Q: The target is an AAA+ ATPase domain-containing protein from a Desulfobacteraceae bacterium.

Target sequence: MTQLRLTDDPTREFINKKTIIVGEINTGKTACLNRILEKLLAQGETDVSIIDMAPETIGDIGGKMSLGKLTFIRYLTAKIVAPRLTGGSQEEVEALAKKNALSIDHILQQYLASPSKILFINDVSIYLQAGDLDSLLSLLKSTSTVVMNGYFGYGLGGGKLGERERRKMKALQEKCDRVINLKAVSCPSIHSQTD

Starting binder: SDLFARALEVYQSFVRSVGGDPDLTDEELAQFRQIVEQVRAALDATDDPDEQRAAFKRIREEFPDNKIIHAQVLIFMQTERAEQQ

Predicted starting complex, target first:
């Protein structure tokens, strides 16, 4: 039986690689991630899990990936609150970031119990605000194909949390095979107009 | 019912759209029918996503040379159910 082979299969640039999509808020990071997922699914890659670290969408700002009607994708998420957008003091911001990281630690353990061939991670920078980079890197080694996005920039302000987040995000990028930096342009591999 | 015919039409349309050959041999067509029937059975047997996912994985492993067919059937069948609900 002959396997269908497609000319110009853009999903090949992601298979067996660790790819991270970074950029400022509202640069289309989540839309880019969704488009890549749609392309992989259409090409027969159905052994997919999503770890969704994003808060709920408010209007068109940020938010969780849409799974729609596809239960064959394993979807792992938690209740996440954006610390810098919600906290009224530095102490509250740090407490919210820590609470997020603890919630996400549970999801990481759930995933490790039964890894998939392909892992998508939405908004990984949320974890890195207070979470352990080495724990994340160890999780990434469990999966041959990883596609993730995360905030990397200065638009949400600086401060202790922002500096820590950026430092960990930079270190994460250095461990990836491919970094896609969205600077208010469409996703290089997938033409995305909005997030 | 006509579910098999609709699934096949969707699959063949997808293959044409990406420049592939939509024609199936008799053996491939029989396997396509088996995949449609087994995915239907899995969706009918349970509403639990974990049980459905385990069944879909077993179906894919039974037909390892048909991964695009399997994926397109999964997408079609779950889209049909969601629109019916």
């Amino acid at each position: 039986m002959t396997q269908l082979r497609l000319t110009d299969d853009p999903t090949r640039e992601f298979i067996n690689k660790k790819t991270i999509i970074v950029g400022e808020i509202n640069t289309g990071k989540t839309a880019c991630l969704n488009r890549i997922l749609e392309k992989l699914l259409a090409q027969g890659e159905t052994d997919v899990s999503i770890i969704d670290m994003a808060p709920e969408t408010i209007g068109d700002i940020g938010g969780k990936m849409s799974l729609g009607k596809l239960t064959f994708i394993r979807y792992l998420t938690a209740k996440i609150v954006a610390p810098r957008l919600t906290g009224g003091s530095q102490e509250e911001v740090e407490a919210l970031a820590k609470k997020n990281a603890l919630s996400i630690d549970h999801i990481l353990q759930q995933y490790l119990a039964s890894p998939s061939k392909i892992l998508f991670i939405n908004d990984v920078s949320i974890y890195l605000q207070a979470g352990d980079l080495d724990s994340l890197l160890s999780l990434l080694k469990s999966t041959s194909t990883v596609v993730m996005n995360g905030y990397f920039g200065y638009g949400l302000g600086g401060g202790k949390l922002g500096e820590r987040e950026r430092r960990k995000m930079k270190a994460l990028q250095e461990k990836c095979d491919r970094v896609i930096n969205l600077k208010a342009v469409s996703c290089p591999s997938i033409h995305s107009q909005t997030d | 019912s006509d579910l098999f015919a609709r699934a096949l039409e969707v699959y063949q349309s997808f293959v044409r759209s990406v420049g592939g050959d939509p024609d199936l041999t008799d053996e491939e067509l029989a396997q396509f029918r088996q995949i449609v029937e087994q995915v239907r059975a899995a969706l009918d047997a349970t509403d639990d996503p974990d049980e459905q996912r385990a069944a879909f994985k077993r179906i894919r492993e039974e037909f390892p040379d048909n991964k695009i067919i399997h994926a397109q059937v999964l997408i079609f069948m779950q889209t049909e159910r969601a629109e019916q609900q």

All structures and binding outcomes here come from a predictive model, not from measurement.

What happens in the first step, with E51V in the binder's third helix?

A: The mutation is predicted to improve binding, and the variant becomes the incumbent. Neither glutamate nor valine makes a steady contact with the target here, so the contacts don't explain the gain.

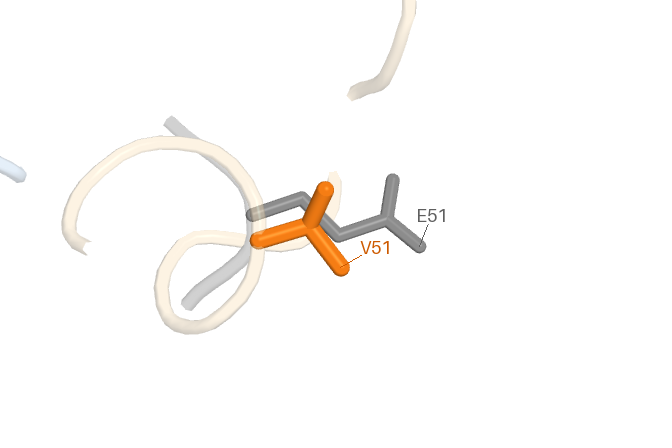
E51V in close-up, with the old side chain gray and the new one orange; target residues, blue in these views, are too distant to appear. Each close-up shows one of several predicted models, with close polar atoms joined by dashes; the text counts only contacts that most of the models share.

Q: What about R53Q, in the same helix?

A: Predicted binding is much weaker. The binder's Arg53 hydrogen-bonds to the backbone of target Thr71 and lies against target Phe72 and Arg74. With glutamine, the model finds no reliable placement for the binder. Arginine's long reach and flat, hydrogen-donating tip probably both matter.

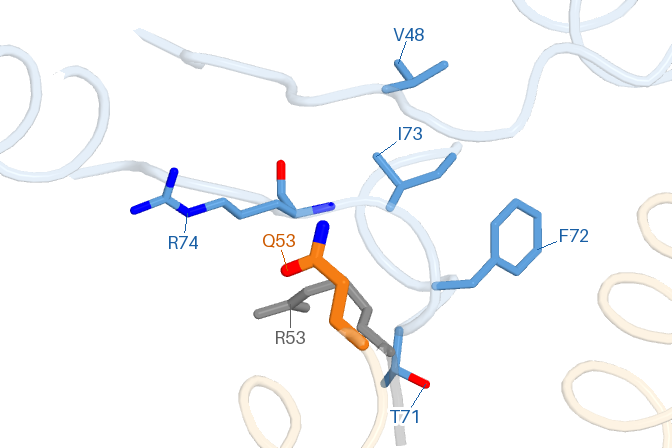
R53Q beside target Thr71, Phe72 and Arg74.

Q: And K67E, in the fourth helix?

A: It comes out far behind in the prediction, with no clear binding arrangement. The binder's Lys67 rests on target Gly44 and forms a salt bridge with target Glu45. Reversing the charge likely turns that attraction into repulsion.

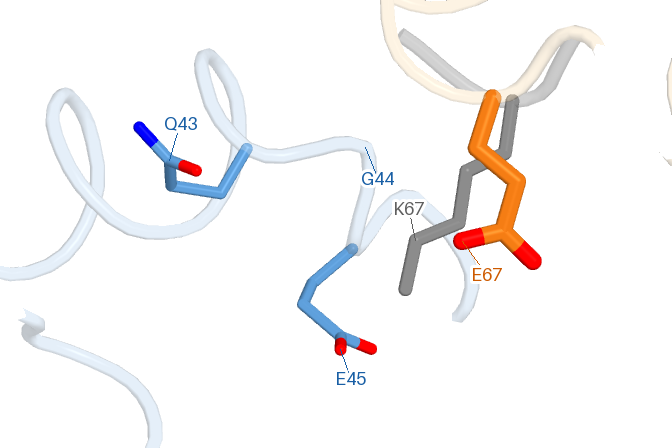
K67E overlaid on the incumbent's pose, near target Gln43, Gly44 and Glu45.

Q: How do F14P and L74P fare together?

A: They are predicted to impair binding severely. In the incumbent, binder Phe14 contacts target Ala42 and binder Leu74 contacts target Phe72, but the variant has no dependable fit. Proline lacks the backbone hydrogen a helix needs, so either mutation could distort its helix while also removing a hydrophobic contact.

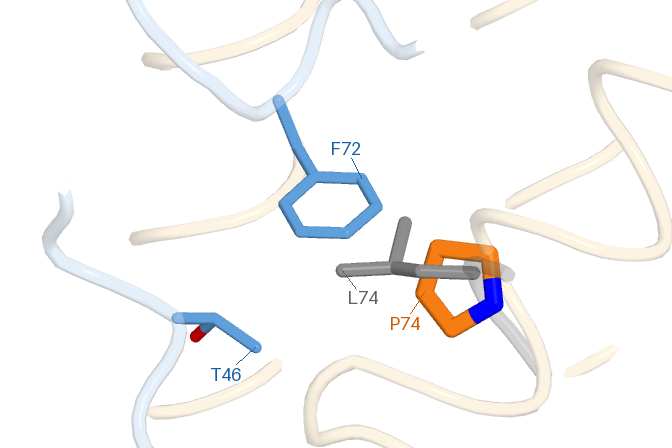
L74P overlaid on the incumbent's pose, with target Thr46 and Phe72.

Q: What comes of combining Y11S, R53Y, K67A and Q78W?

A: The variant is far less likely to bind, by the model, and cannot be placed with confidence. Binder Tyr11 only grazes target Thr2, but binder Gln78 hydrogen-bonds to the Thr71 side chain and nearby backbone in a target loop. Binder Arg53 and Lys67, both already sensitive to change, are replaced too, so no single mutation can be blamed.

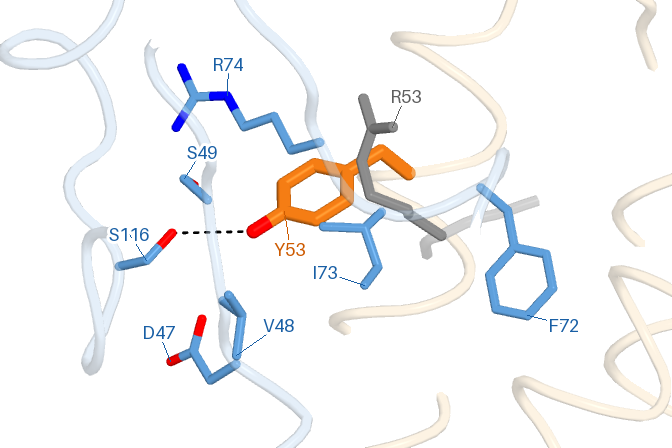
R53Y among target Asp47, Phe72, Ile73 and Arg74.

Q: Next are V18E, D50E, Q78N and T79R. What is the result?

A: Predicted binding is stronger, and all four pass into the new incumbent. Binder Asn78, though shorter than glutamine, keeps the hydrogen bonds to target Thr71. In the first helix, Glu18 trades valine's packing against target Leu6 for light contact with target Leu4, Leu6 and Gln43. Binder Arg79 just reaches target Leu70, while position 50 still has no steady partner.

Elsewhere, binder Lys57 gains a salt bridge to target Asp47 and binder Leu74 meets target Thr46. Binder Pro49 and Gln52 loosen their hold on target Thr71, and binder Gln72 loses a hydrogen bond to the backbone of target Ala42. The gain belongs to the set as a whole.

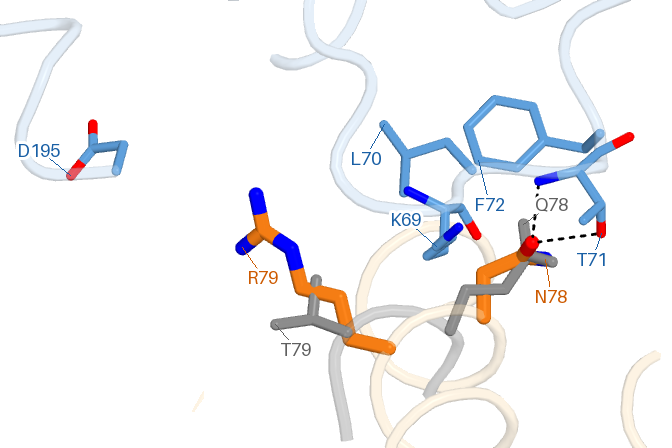
Q78N and T79R alongside target Lys69, Leu70, Thr71 and Phe72.

Q: How does the binder take D21E with F56V?

A: The pair falls behind in the prediction. Binder Asp21, in a loop, only brushes target Gln3, and glutamate loses that touch. Binder Phe56, in the third helix, sits against target Phe72, whereas the smaller valine makes no steady contact. The lost aromatic packing is the likelier cause, though this step doesn't isolate it.

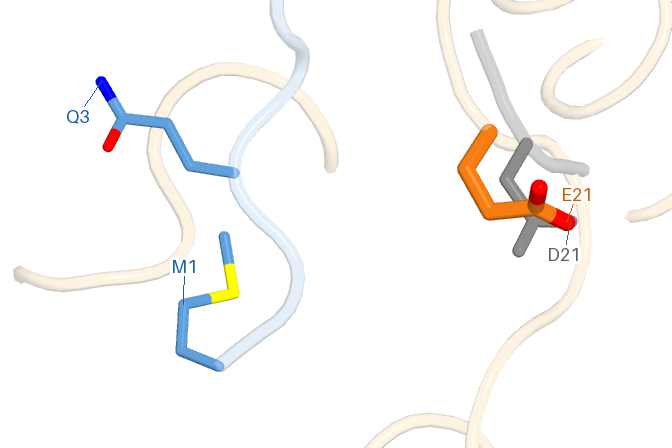
D21E near target Met1 and Gln3.

Q: What do V15F, L24W, T25E and I75D do?

A: Together they are predicted to impair binding greatly, leaving the binder's position uncertain. Binder Val15 normally contacts target Leu4, and binder Ile75 contacts target Phe72; binder loop positions 24 and 25 have no steady partners. A charge against the target's aromatic ring could be costly, as could extra bulk at position 15.

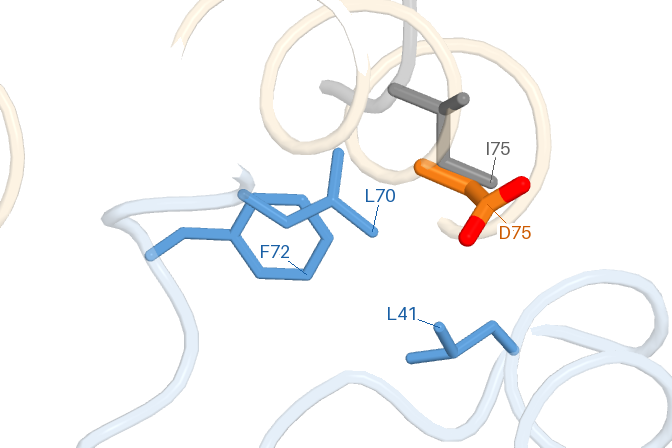
I75D overlaid on the incumbent's pose, facing target Leu41, Leu70 and Phe72.

Q: And D21W with R79Y?

A: Predicted binding is essentially unchanged, so the incumbent stays. Binder Trp21 finds no steady partner. Binder Tyr79 sits more fully against target Leu70 than arginine does, while binder Asn78 loses contact with target Phe72. Position 21 appears tolerant, which strengthens the suspicion that F56V caused the earlier drop.

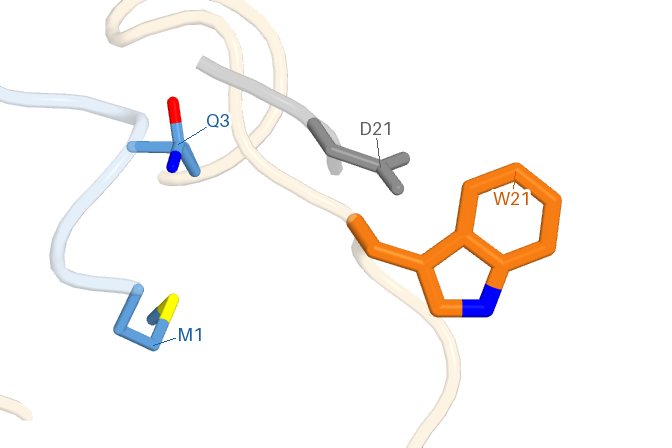
D21W with target Met1 and Gln3.

Q: What if N78Q restores the original glutamine?

A: It comes out about level in the prediction, and asparagine is kept. Both binder amides hydrogen-bond to the side chain and backbone of target Thr71. Glutamine adds a bond to the backbone of target Phe72, without evident benefit. Either length seems to serve, so Q78N alone is unlikely to explain the earlier gain.

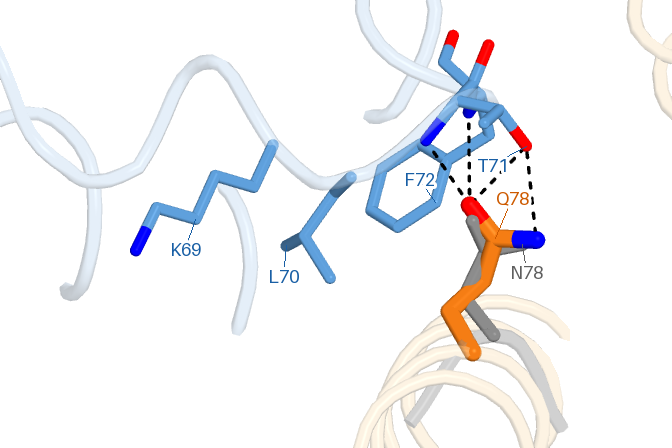
N78Q against target Leu70, Thr71 and Phe72.

Q: Where do D21H, D23L, P49K and A71F leave the design?

A: It is much less likely to bind, by the model, and no convincing complex emerges. In the incumbent, binder Asp21 and Pro49 touch the target only lightly, and Asp23 has no steady contact. Binder Ala71, however, sits directly against target Gly44. A phenylalanine ring may not fit so close to the target's backbone, although the other mutations could contribute.

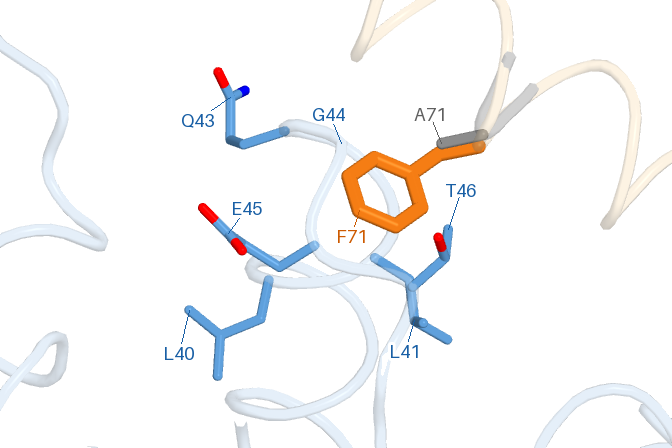
A71F overlaid on the incumbent's pose, by target Leu41, Gly44 and Thr46.

Q: What is the effect of K57E, in the third helix?

A: Predicted binding weakens sharply. Binder Lys57 forms a salt bridge with target Asp47, whereas glutamate makes no steady contact. The binder shifts, bringing its Glu28 against target Thr2. Repulsion from the target's aspartate is a plausible cause.

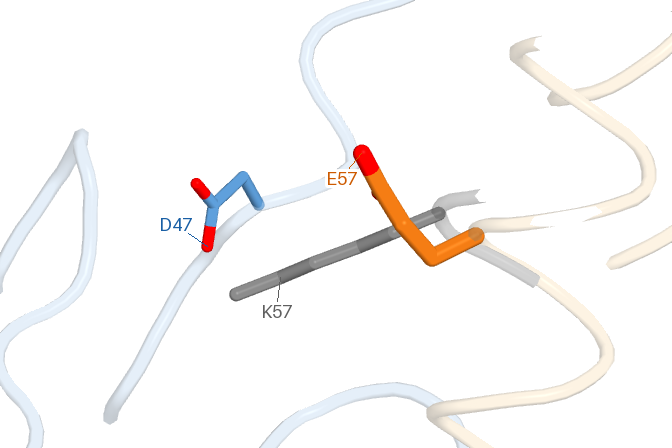
K57E and target Asp47.

Q: How about V15Y with L24Y?

A: This variant lands far behind in the prediction, without a reliable binding position. Binder Val15 offers target Leu4 a compact hydrophobic surface, while binder Leu24 has no steady target contact. Large aromatics at these positions may crowd the interface or the binder's own fold. Both attempts change 15 and 24 together, so their effects cannot be separated.

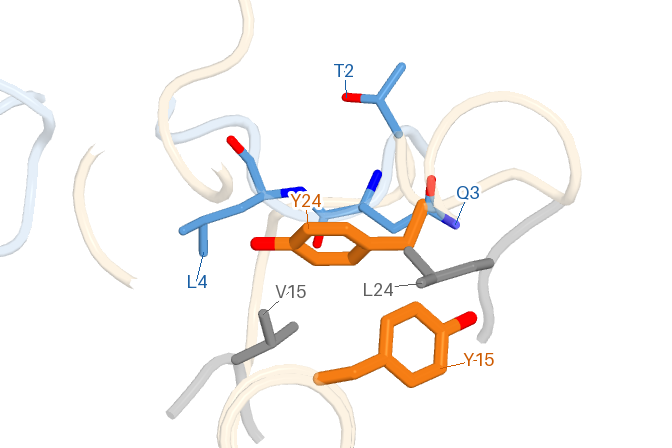
V15Y and L24Y overlaid on the incumbent's pose, with target Thr2, Gln3 and Leu4.

Q: What follows from R53E and N78A?

A: They are predicted to impair binding heavily, and the model cannot settle on a complex. Binder Arg53 sits near the like-charged target Arg74, so glutamate might look attractive. But neither new side chain can donate the hydrogen bonds that binder Arg53 and Asn78 offer target Thr71. Given the result with R53Q, arginine's bonding and packing probably outweigh the nearby charge.

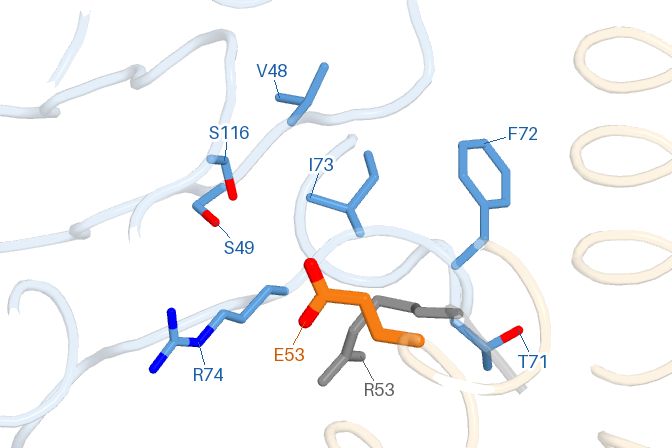
R53E near target Thr71, Phe72 and Arg74.

Q: And T25S, in the binder's loop?

A: The prediction shows no real change in binding, and the incumbent stands. Neither side chain steadily contacts the target. A new contact between binder Asp65 and target Met1 brings no apparent advantage.

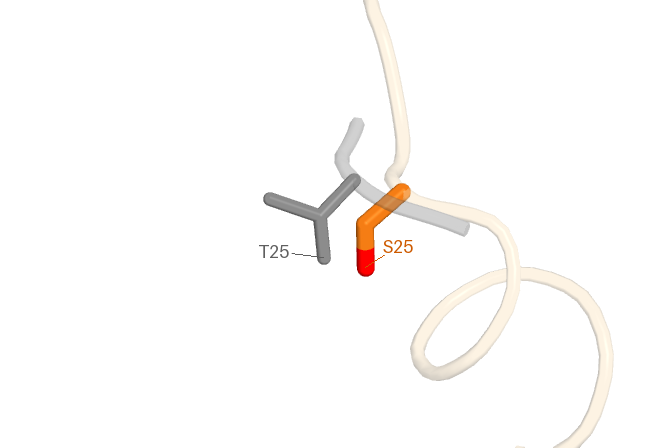
T25S, with no target residue near enough to draw.

Q: What does E18H do in the first helix?

A: It makes the design far less likely to bind, by the model. Binder His18 settles against target Leu6 but gives up glutamate's light contacts with target Leu4 and Gln43. Valine also contacts Leu6 in earlier designs that hold their position, so these contacts don't readily explain so large a drop.

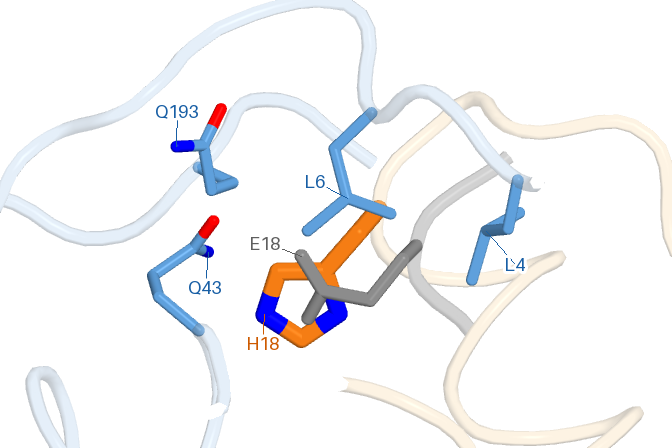
E18H among target Leu4, Leu6 and Gln43.

Q: How do H70T and A71G fare in the fourth helix?

A: The pair comes out ahead in the prediction and joins the incumbent. Binder Thr70 drops histidine's faint contact with target Thr46, and binder Gly71 only skims target Gly44 and Thr46. Elsewhere, binder Gln52 regains its hydrogen bond to target Thr71, binder Arg53 packs against that same threonine, and binder Gln72 again bonds to the backbone of target Ala42.

Smaller side chains may let the helices seat better, though neither mutation is tested alone. The salt bridge from binder Lys57 to target Asp47 disappears, suggesting that K57E suffers more from the added negative charge than from the lost bridge.

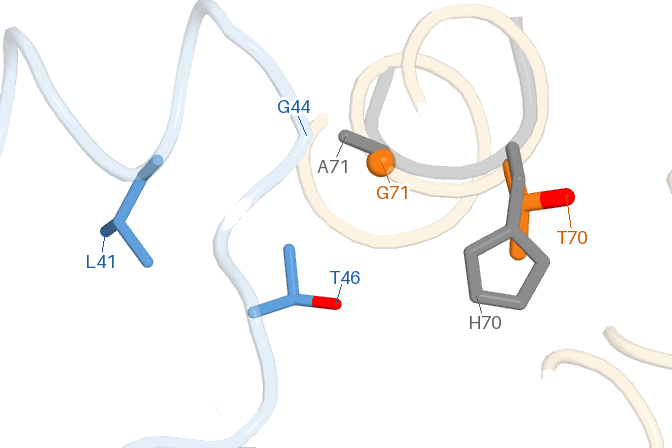
A71G and H70T beside target Leu41, Gly44 and Thr46.

Q: Which design is best overall?

A: This latest one, carrying V18E, D50E, E51V, H70T, A71G, Q78N and T79R. Its predicted binding is much stronger than the starting binder's, and its interface is modelled with confidence.

Final sequence: SDLFARALEVYQSFVRSEGGDPDLTDEELAQFRQIVEQVRAALDATDDPEVQRAAFKRIREEFPDNKIITGQVLIFMNRERAEQQ

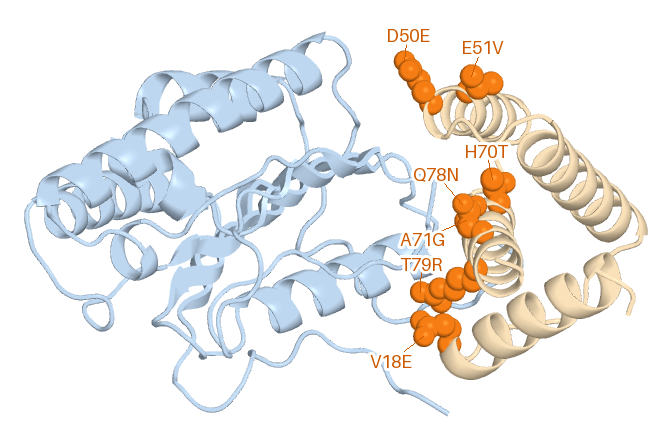
The whole final complex, with the target pale blue, the binder pale orange and side chains that differ from the start as orange spheres.

Q: What does this target want from a binder?

A: The predictions favor a firm hold on the target loop containing Thr71 and Phe72. Binder Phe56, Leu74 and Ile75 give the phenylalanine hydrophobic company, while Gln52, Arg53 and an amide at 78 hydrogen-bond to the threonine. Arg53 has the most direct support, since replacing it alone is very costly.

Near the target's acidic residues, they favor positive charge: binder Lys67 pairs with target Glu45, and binder Lys57 is preferred to glutamate near target Asp47. In the final design, binder Arg79 also pairs with target Glu38, though tyrosine appears acceptable there at an earlier step.

On the first helix, the favored design keeps Phe14 against target Ala42, compact Val15 against target Leu4, and Glu18, which now hydrogen-bonds to target Gln43. Binder position 71 seems best kept small beside target Gly44.

The predictions argue against acids at binder positions 57 and 67, histidine at 18, and losing Arg53. With less certainty, because these mutations come in groups, they also disfavor helix prolines at 14 and 74, large rings at 15 and 71, a smaller side chain at 56, and an acid at 75.